# Tuning a nanobody against a sigma factor domain

The target is a Caulobacteraceae protein containing an RNA polymerase sigma factor 70 region 4 type 2 domain. The site is mostly helical, with some adjoining loops, and mixes hydrophobic, polar and charged side chains.

Target sequence: MHISTENLELGGEEPSSERVLIVREDLSNLLLALEDMPPRRREILLLNRLDGLSYSQLAVRYGVTVSAIEKQMMKAIAHIHTRMGSHSDRTKS

Starting nanobody: QVQLQESGGGLVQAGGSLRLSCTTSGFTFRLYGFSWFRQAPGEEREFVGAINALGGSTYYADSVKGRFTISRDNAKNTFYLQMNSLKTEDTAVYYCAAAFLFLGQAKDAREWDYWGQGTQVTVSS

Computed backbone of the complex, before any changes:
């Protein structure tokens, strides 16, 4: 997995100390959640969200339909929600 | 469960101002980017503007640049749309949306993960 902390801290308009503290805790939880994700799904998620590739560009890159990318993203987001969820619903696999 | 709820819509005269709020729960707010879309009767949902995750950079549709401002309050898990110099063309149902780790410039509604139910804004002449 190639998520860097730099990508999560870029371009802040928020107070730096509060932003850094929240990002570090969330980064640890995020990395754990992503570790369980199938590698192709994780790659699609990160290329869209961090690198800014559109669903259409991803469809071309992987030789699939836009609908297939949408489905991969839906599954990725559901996985993240399960692993990082609300405070009352946080669980470990 | 994830929830987004818009509030602050209503009737306002042209030239006036209105502030919409989107209160969120069920996810780690700081890790999400947020956007506003709007939909007038008989039209497709139109991108209005967004504030990205983490850094809070903002980005707007040309039709609203200079008049609308998006901001976020991480302590309240809430983000806002300040609408100034309103025009009758701004009349629409306004929707808030969220996307995990949004750092890009997505204007396509399909790329947003969670949605509110919408709030009506009516600008009278």
């Amino acid at each position: 997995m190639h998520i860097s902390t730099e990508n999560l801290e870029l371009g802040g308009e928020e107070p730096s100390s509060e932003r850094v503290l929240i990002v570090r805790e969330d980064l640890s939880n995020l990395l754990l959640a992503l570790e369980d994700m199938p590698p192709r799904r994780r790659e699609i998620l990160l290329l869209n969200r961090l690198d800014g590739l559109s669903y259409s560009q991803l469809a071309v890159r992987y030789g699939v339909t836009v609908s297939a990318i949408e489905k991969q993203m839906m599954k990725a987001i559901a996985h993240i929600h399960t692993r990082m969820g609300s405070h009352s619903d946080r669980t470990k696999s | 469960q994830v929830q987004l709820q818009e509030s602050g819509g209503g009737l306002v005269q042209a030239g006036g101002s209105l502030r919409l709020s989107c209160t969120t729960s069920g996810f780690t707010f700081r890790l999400y980017g947020f956007s506003w879309f709007r939909q007038a009767p008989g039209e497709e949902r139109e991108f209005v503007g967004a504030i990205n995750a983490l850094g809070g950079s903002t980005y707007y549709a040309d039709s609203v640049k200079g008049r609308f401002t998006i901001s976020r309050d991480n302590a309240k898990n809430t983000f806002y749309l300040q609408m100034n110099s309103l025009k009758t063309e701004d009349t629409a149902v306004y929707y808030c949306a969220a996307a995990f780790l949004f750092l890009g410039q997505a204007k396509d509604a399909r790329e947003w993960d969670y949605w509110g139910q919408g709030t009506q804004v009516t600008v009278s002449s």

Every structure here, and every gain, loss or tie, is computed rather than measured. Numbering is sequential along each chain and follows no antibody scheme. Residues belong to the binder unless marked as the target's. Each candidate is built from and compared with the parent, the best design so far.

## Candidate 1

CDR3 receives leucine in place of Phe100, glutamine in place of Glu111 and phenylalanine in place of Asp113. In the parent, Phe100 rests against target Leu30, Leu45, Ile77 and Ile80, Glu111 hydrogen-bonds to target Asn48 and Tyr55, and Asp113 forms a salt bridge with target Arg49.

Basically, these mutations push predicted binding sharply downward, so the parent stays. The salt bridge and Glu111's original hydrogen bonds disappear, and Leu100 reaches less of the hydrophobic patch. Removing both negative charges near target Arg49 is a plausible cause.

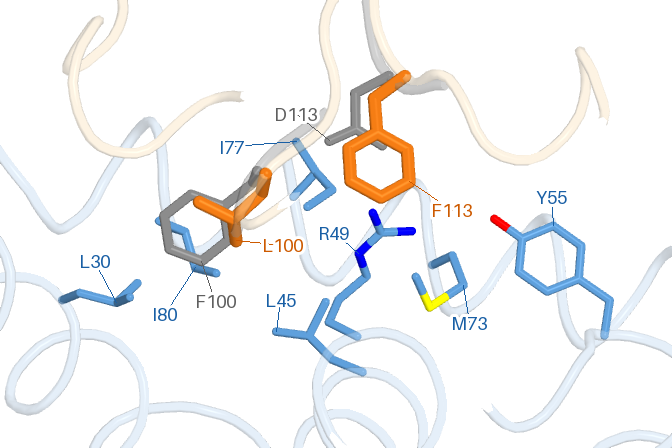
Leucine in place of Phe100 and phenylalanine in place of Asp113 (old side chains gray, new orange), with target Leu30, Arg49 and Ile77 in blue. Dashes in these pictures mark polar contacts in a single prediction; only those that persist from model to model count as bonds in the text.

## Candidate 2

The mutations are glycine in place of Leu54, which touches target Leu8 from CDR2, and proline in place of Ala109, a CDR3 residue without steady contact.

With this pair, the binder likely ranks above the parent, and it becomes the new parent. Gly54 only grazes target Leu21, but the pose shifts and CDR1's Arg30 gains a salt bridge to target Asp26. The benefit may be indirect, with glycine making room or proline stiffening CDR3.

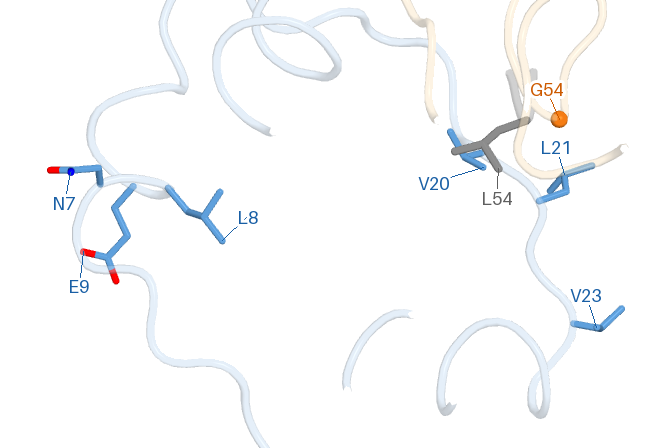
Glycine in place of Leu54, with target Leu8, Leu21 and Val23.

## Candidate 3

Next come aspartate in place of Gly55, which has no steady contact from CDR2, and arginine in place of Phe102, which brushes target Arg49 from CDR3.

Introduced into this binder, the pair is a predicted improvement for binding and is carried forward. Arg102 hydrogen-bonds to the side chain and backbone of target Asn48 and lies against target Arg49. Since Asp55 finds no partner, these contacts probably supply the gain, outweighing repulsion between the arginines.

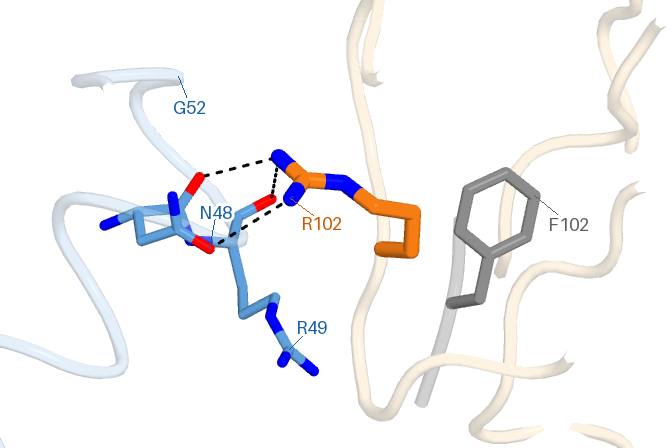
Arginine in place of Phe102, with target Asn48 and Arg49.

## Candidate 4

This candidate has glutamine in place of Phe100, lysine in place of Arg102 and aspartate in place of Tyr114. The old residues contact the target's hydrophobic patch, Asn48 and Ile77, respectively.

Owing to these mutations, the modelled complex weakens greatly, and they are dropped. No reliable pose emerges, so an explanation is tentative: polar side chains at 100 and 114 would shed water for little return against a hydrophobic surface.

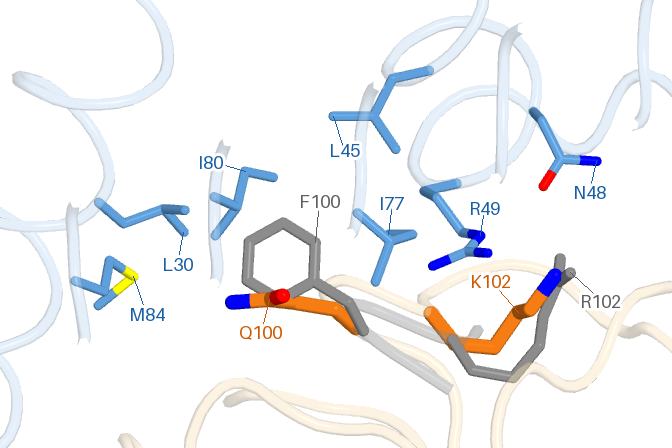
Glutamine in place of Phe100 and lysine in place of Arg102, with target Leu30, Asn48 and Ile77.

## Candidate 5

Here we have serine in place of Asn52, leucine in place of Phe100 and methionine in place of Leu103. Asn52 in CDR2 has no steady contact, Phe100 covers the hydrophobic patch, and Leu103 touches target Leu50 while pairing backbones with target Arg49.

If these mutations are introduced, binding is expected to improve, and all three join the parent. Leu100 retains target Ile77 and Ile80, Met103 preserves its predecessor's contacts, and a shifted pose lets CDR1's Thr28 hydrogen-bond to target Asp26. That bond may help, though no single mutation can take credit. Leucine's presence here suggests that candidate 1 suffered mainly from its other mutations.

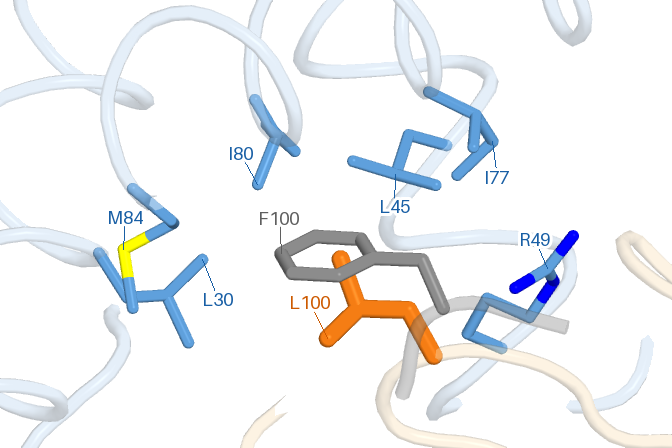
Leucine in place of Phe100, with target Leu30, Ile77 and Ile80.

## Candidate 6

CDR3 takes phenylalanine in place of Leu100, glycine in place of Arg102 and leucine in place of Met103. The outgoing side chains touch the target's isoleucine pair, Asn48 and Leu50, respectively.

Basically, the trio drives computed binding far downward and is discarded. Phe100 regains broader packing, but the hydrogen bonds from Arg102 and Thr28 vanish. Because the other mutations restore earlier residues, glycine is the leading suspect.

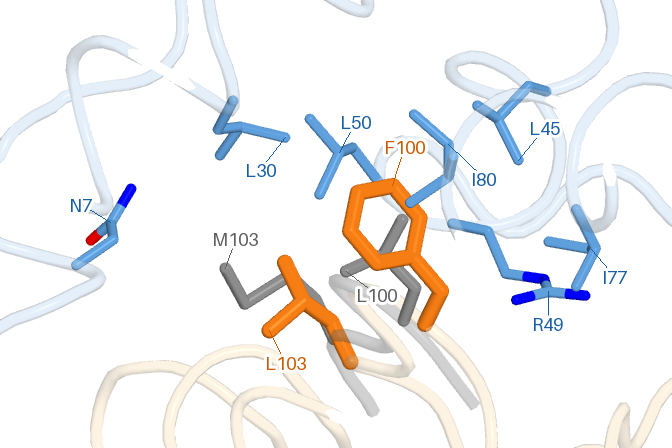
Phenylalanine in place of Leu100 and leucine in place of Met103, with target Leu30, Leu50 and Ile80.

## Candidate 7

Now try tyrosine in place of Leu100, beside target Ile77 and Ile80, and lysine in place of Leu101, beside target Leu8 and Leu30.

With these mutations, the binder likely ranks far below the parent, which stays. Tyr100 trades target Ile77 for target Leu30, while Lys101 loses both leucine contacts. A charge and a bulky polar ring probably suit this hydrophobic surface poorly.

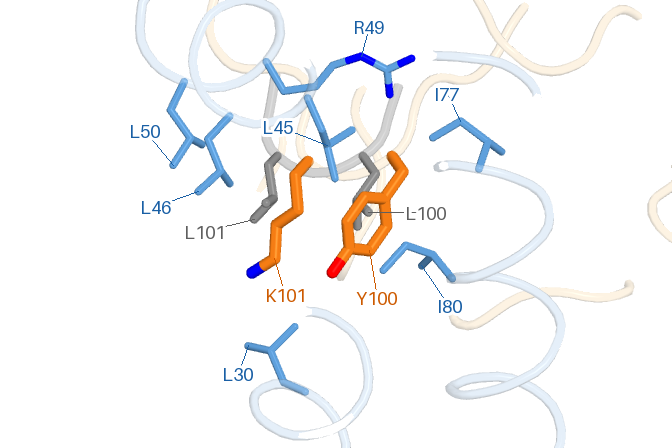
Tyrosine in place of Leu100 and lysine in place of Leu101, with target Leu30, Leu50 and Ile80.

## Candidate 8

The mutations are lysine in place of Arg102, the partner of target Asn48, and arginine in place of Tyr114, which leans on target Ile77.

Introduced together, they are a predicted setback for binding and are not kept. Lys102 still touches target Arg49 but loses the hydrogen bonds, and Arg114 makes no lasting contact. Lysine preserves charge, yet apparently cannot replace arginine's spread of hydrogen-bond donors.

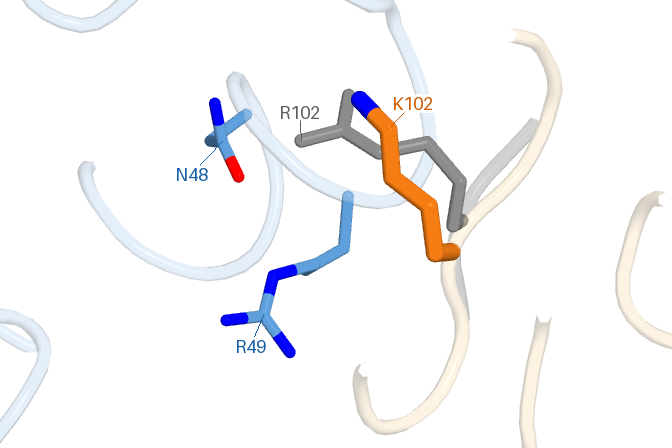
Lysine in place of Arg102, with target Asn48 and Arg49.

## Candidate 9

This candidate carries alanine in place of Gly54, which has no steady contact, and tyrosine in place of Leu100, which meets target Ile77 and Ile80.

Owing to this pair, the complex is predicted to weaken greatly, so the parent remains. The contacts are essentially unchanged and do not explain why. Tyrosine also appears in candidate 7, casting suspicion on it, although alanine could restrict CDR2's backbone.

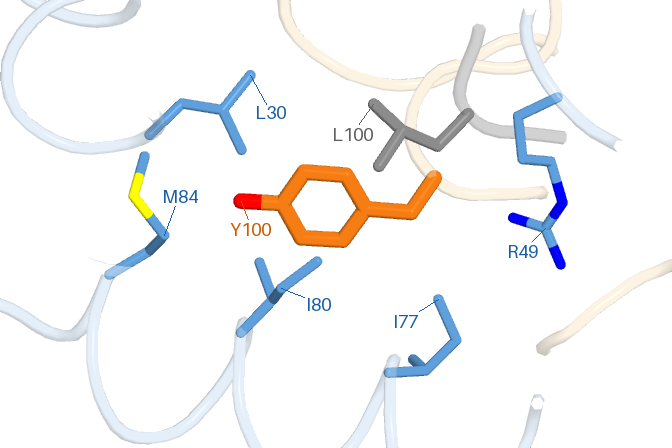
Tyrosine in place of Leu100, with target Ile77, Ile80 and Met84.

## Candidate 10

CDR3 receives phenylalanine in place of Arg102, isoleucine in place of Met103 and alanine in place of Gly104. Arg102 bonds to target Asn48, Met103 touches target Leu50, and Gly104 has no regular partner.

If these mutations are introduced, modelled binding weakens, and the parent stands. Ile103 preserves methionine's contacts and Ala104 only skims the target. The lost hydrogen bonds from Arg102 and Thr28 are the likelier cost.

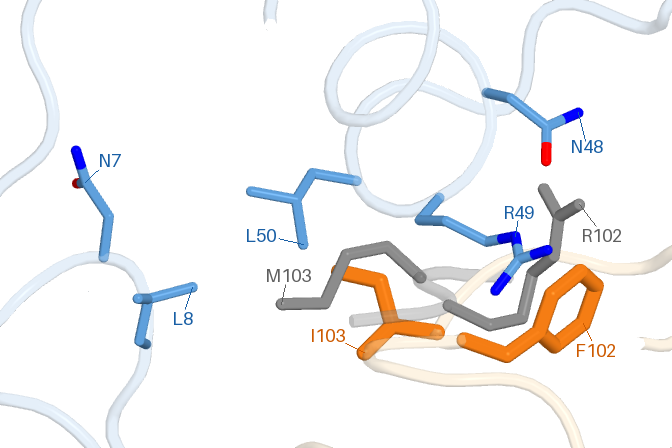
Isoleucine in place of Met103 and phenylalanine in place of Arg102, with target Asn48, Arg49 and Leu50.

## Candidate 11

Consider serine in place of Arg30, which rests on target Val23, and valine in place of Leu100, which rests on the target's isoleucine pair.

Basically, these mutations leave predicted binding about where it is, and the parent is retained. Ser30 makes only glancing contacts, and Val100 loses its packing but keeps the backbone hydrogen bond to target Arg49. New bonds from framework residues Asn74 and Asn77 to target Arg19 may compensate.

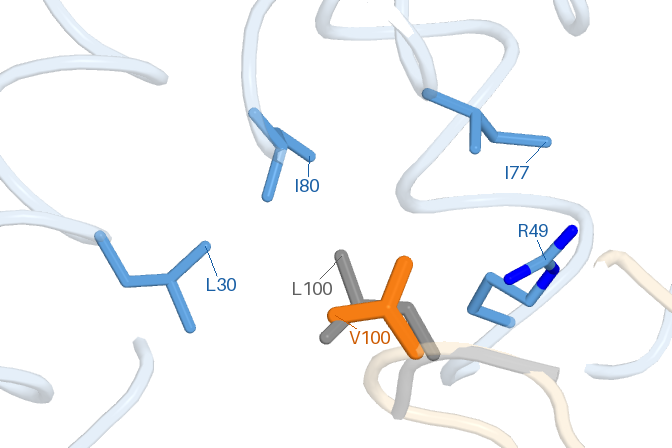
Valine in place of Leu100, with target Arg49, Ile77 and Ile80.

## Candidate 12

Next are proline in place of Leu31, which touches target Asp26 from CDR1, and tyrosine in place of Asp113, the salt-bridge partner of target Arg49.

With both, the binder likely ranks far below the parent and is set aside. Its pose is too uncertain to interpret. Tyrosine cannot supply the charge pair, and proline may distort CDR1.

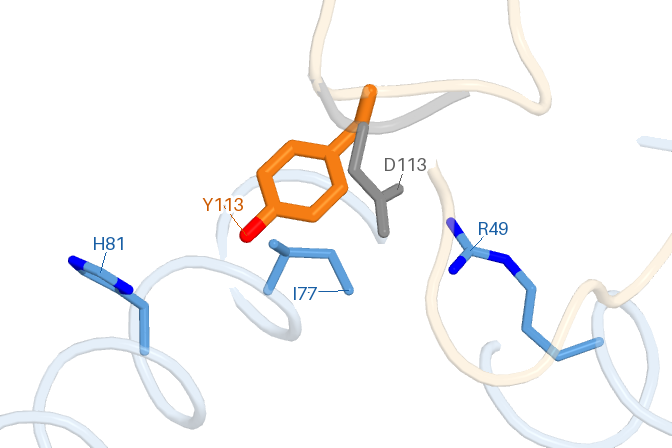
Tyrosine in place of Asp113, overlaid on the parent's pose, with target Arg49, Ile77 and His81.

## Candidate 13

CDR3 takes serine in place of both Arg110 and Asp113, which form salt bridges with target Glu70 and Arg49, respectively.

Introduced into this binder, the serines are a large predicted setback and are dropped. Ser110 scarcely reaches the target, while Ser113 still hydrogen-bonds to target Arg49. Short neutral side chains seem a poor substitute for complementary charges.

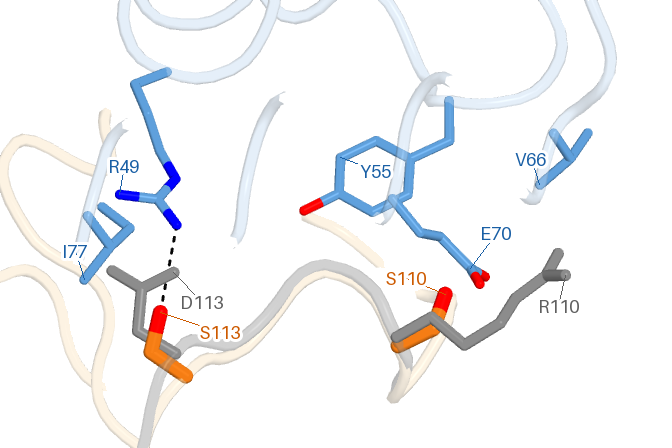
Serine in place of Arg110 and Asp113, with target Arg49 and Glu70.

## Candidate 14

Here the mutations are lysine in place of Arg102 and aspartate in place of Glu111. Both old residues hydrogen-bond to target Asn48, and Glu111 also bonds to the backbone of target Tyr55.

Owing to this pair, the computed complex weakens severely, leaving the parent in place. All those bonds disappear although both charges are preserved. Aspartate, one carbon shorter than glutamate, probably cannot span the gap.

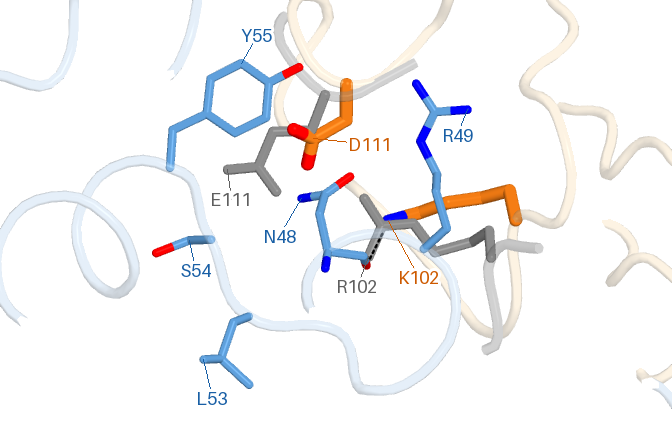
Aspartate in place of Glu111 and lysine in place of Arg102, with target Asn48, Ser54 and Tyr55.

## Candidate 15

This candidate has glutamate in place of Arg102 and tryptophan in place of Asp113. The old residues bond to target Asn48 and Arg49, respectively.

If both are introduced, binding is expected to weaken greatly, so neither is kept. There is no dependable pose. Plausibly, glutamate lacks the donors for target Asn48, while tryptophan exchanges a salt bridge for bulk.

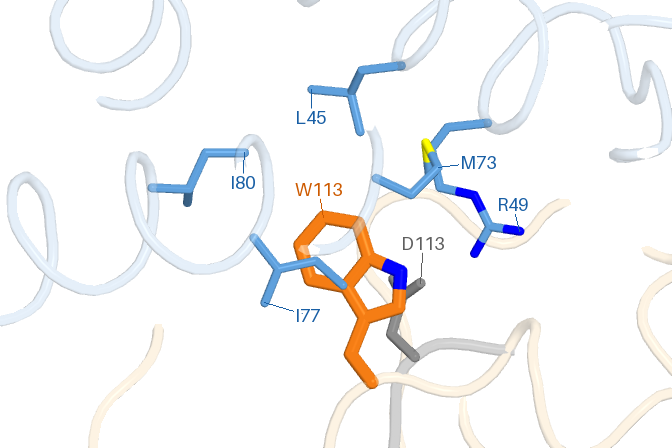
Tryptophan in place of Asp113, with target Arg49, Met73 and Ile77.

## Candidate 16

The mutations are histidine in place of both Arg30 and Arg102, and tyrosine in place of Met103. The old residues contact target Val23, Asn48 and Leu50, respectively.

Basically, the trio pushes predicted binding steeply downward, and the parent stays. His30 gains a hydrogen bond to target Asp26 as Thr28 loses its own, and Tyr103 keeps methionine's contacts. His102 no longer reaches target Asn48, which may be the main cost.

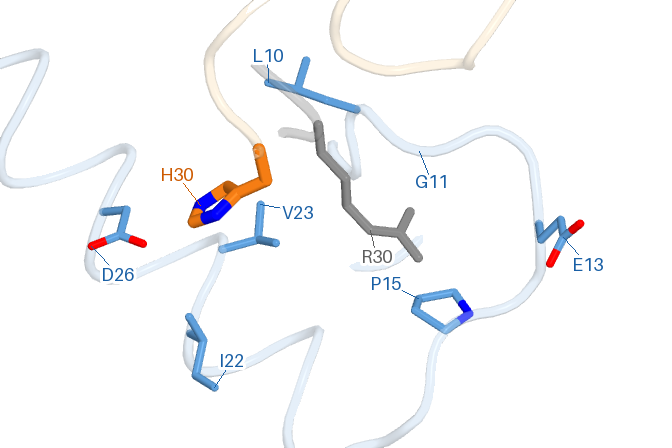
Histidine in place of Arg30, with target Val23 and Asp26.

## What this target wants

The best design is candidate 5, predicted to bind far better than the start. It has accumulated Ser52, Gly54, Asp55, Leu100, Arg102, Met103 and Pro109.

Final sequence: QVQLQESGGGLVQAGGSLRLSCTTSGFTFRLYGFSWFRQAPGEEREFVGAISAGDGSTYYADSVKGRFTISRDNAKNTFYLQMNSLKTEDTAVYYCAAALLRMGQAKDPREWDYWGQGTQVTVSS

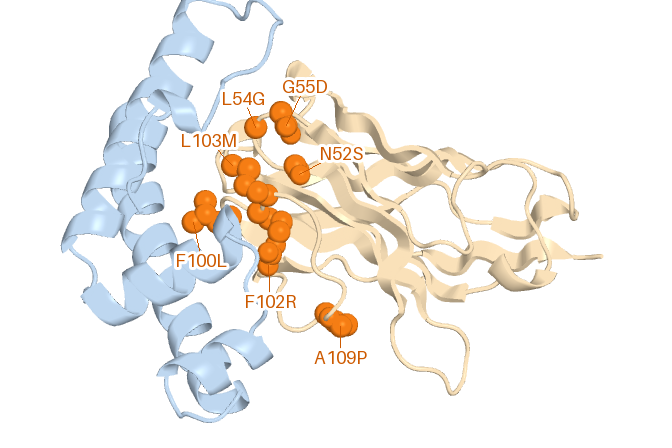
The final complex, with the target pale blue, the binder pale orange and side chains that differ from the start as orange spheres.

The predictions favor an interface carried by CDR3, although mutations always come in groups here, so individual preferences are inferred. Its polar anchors are Arg102 for target Asn48, Glu111 for target Asn48 and Tyr55, Asp113 for target Arg49, and Arg110 for target Glu70.

Around these, the predictions favor hydrophobic packing: a modest aliphatic side chain at 100, leucine at 101, methionine or perhaps leucine at 103, and tyrosine at 114. The backbones at 100 and 103 hold target Arg49, while Thr28 and Leu31 add support at target Asp26.

They disfavor tyrosine or glutamine at 100, charges at 101 or 114, and replacement of the polar anchors. At 102 and 111, even keeping the charge appears insufficient without the matching reach and hydrogen-bond geometry.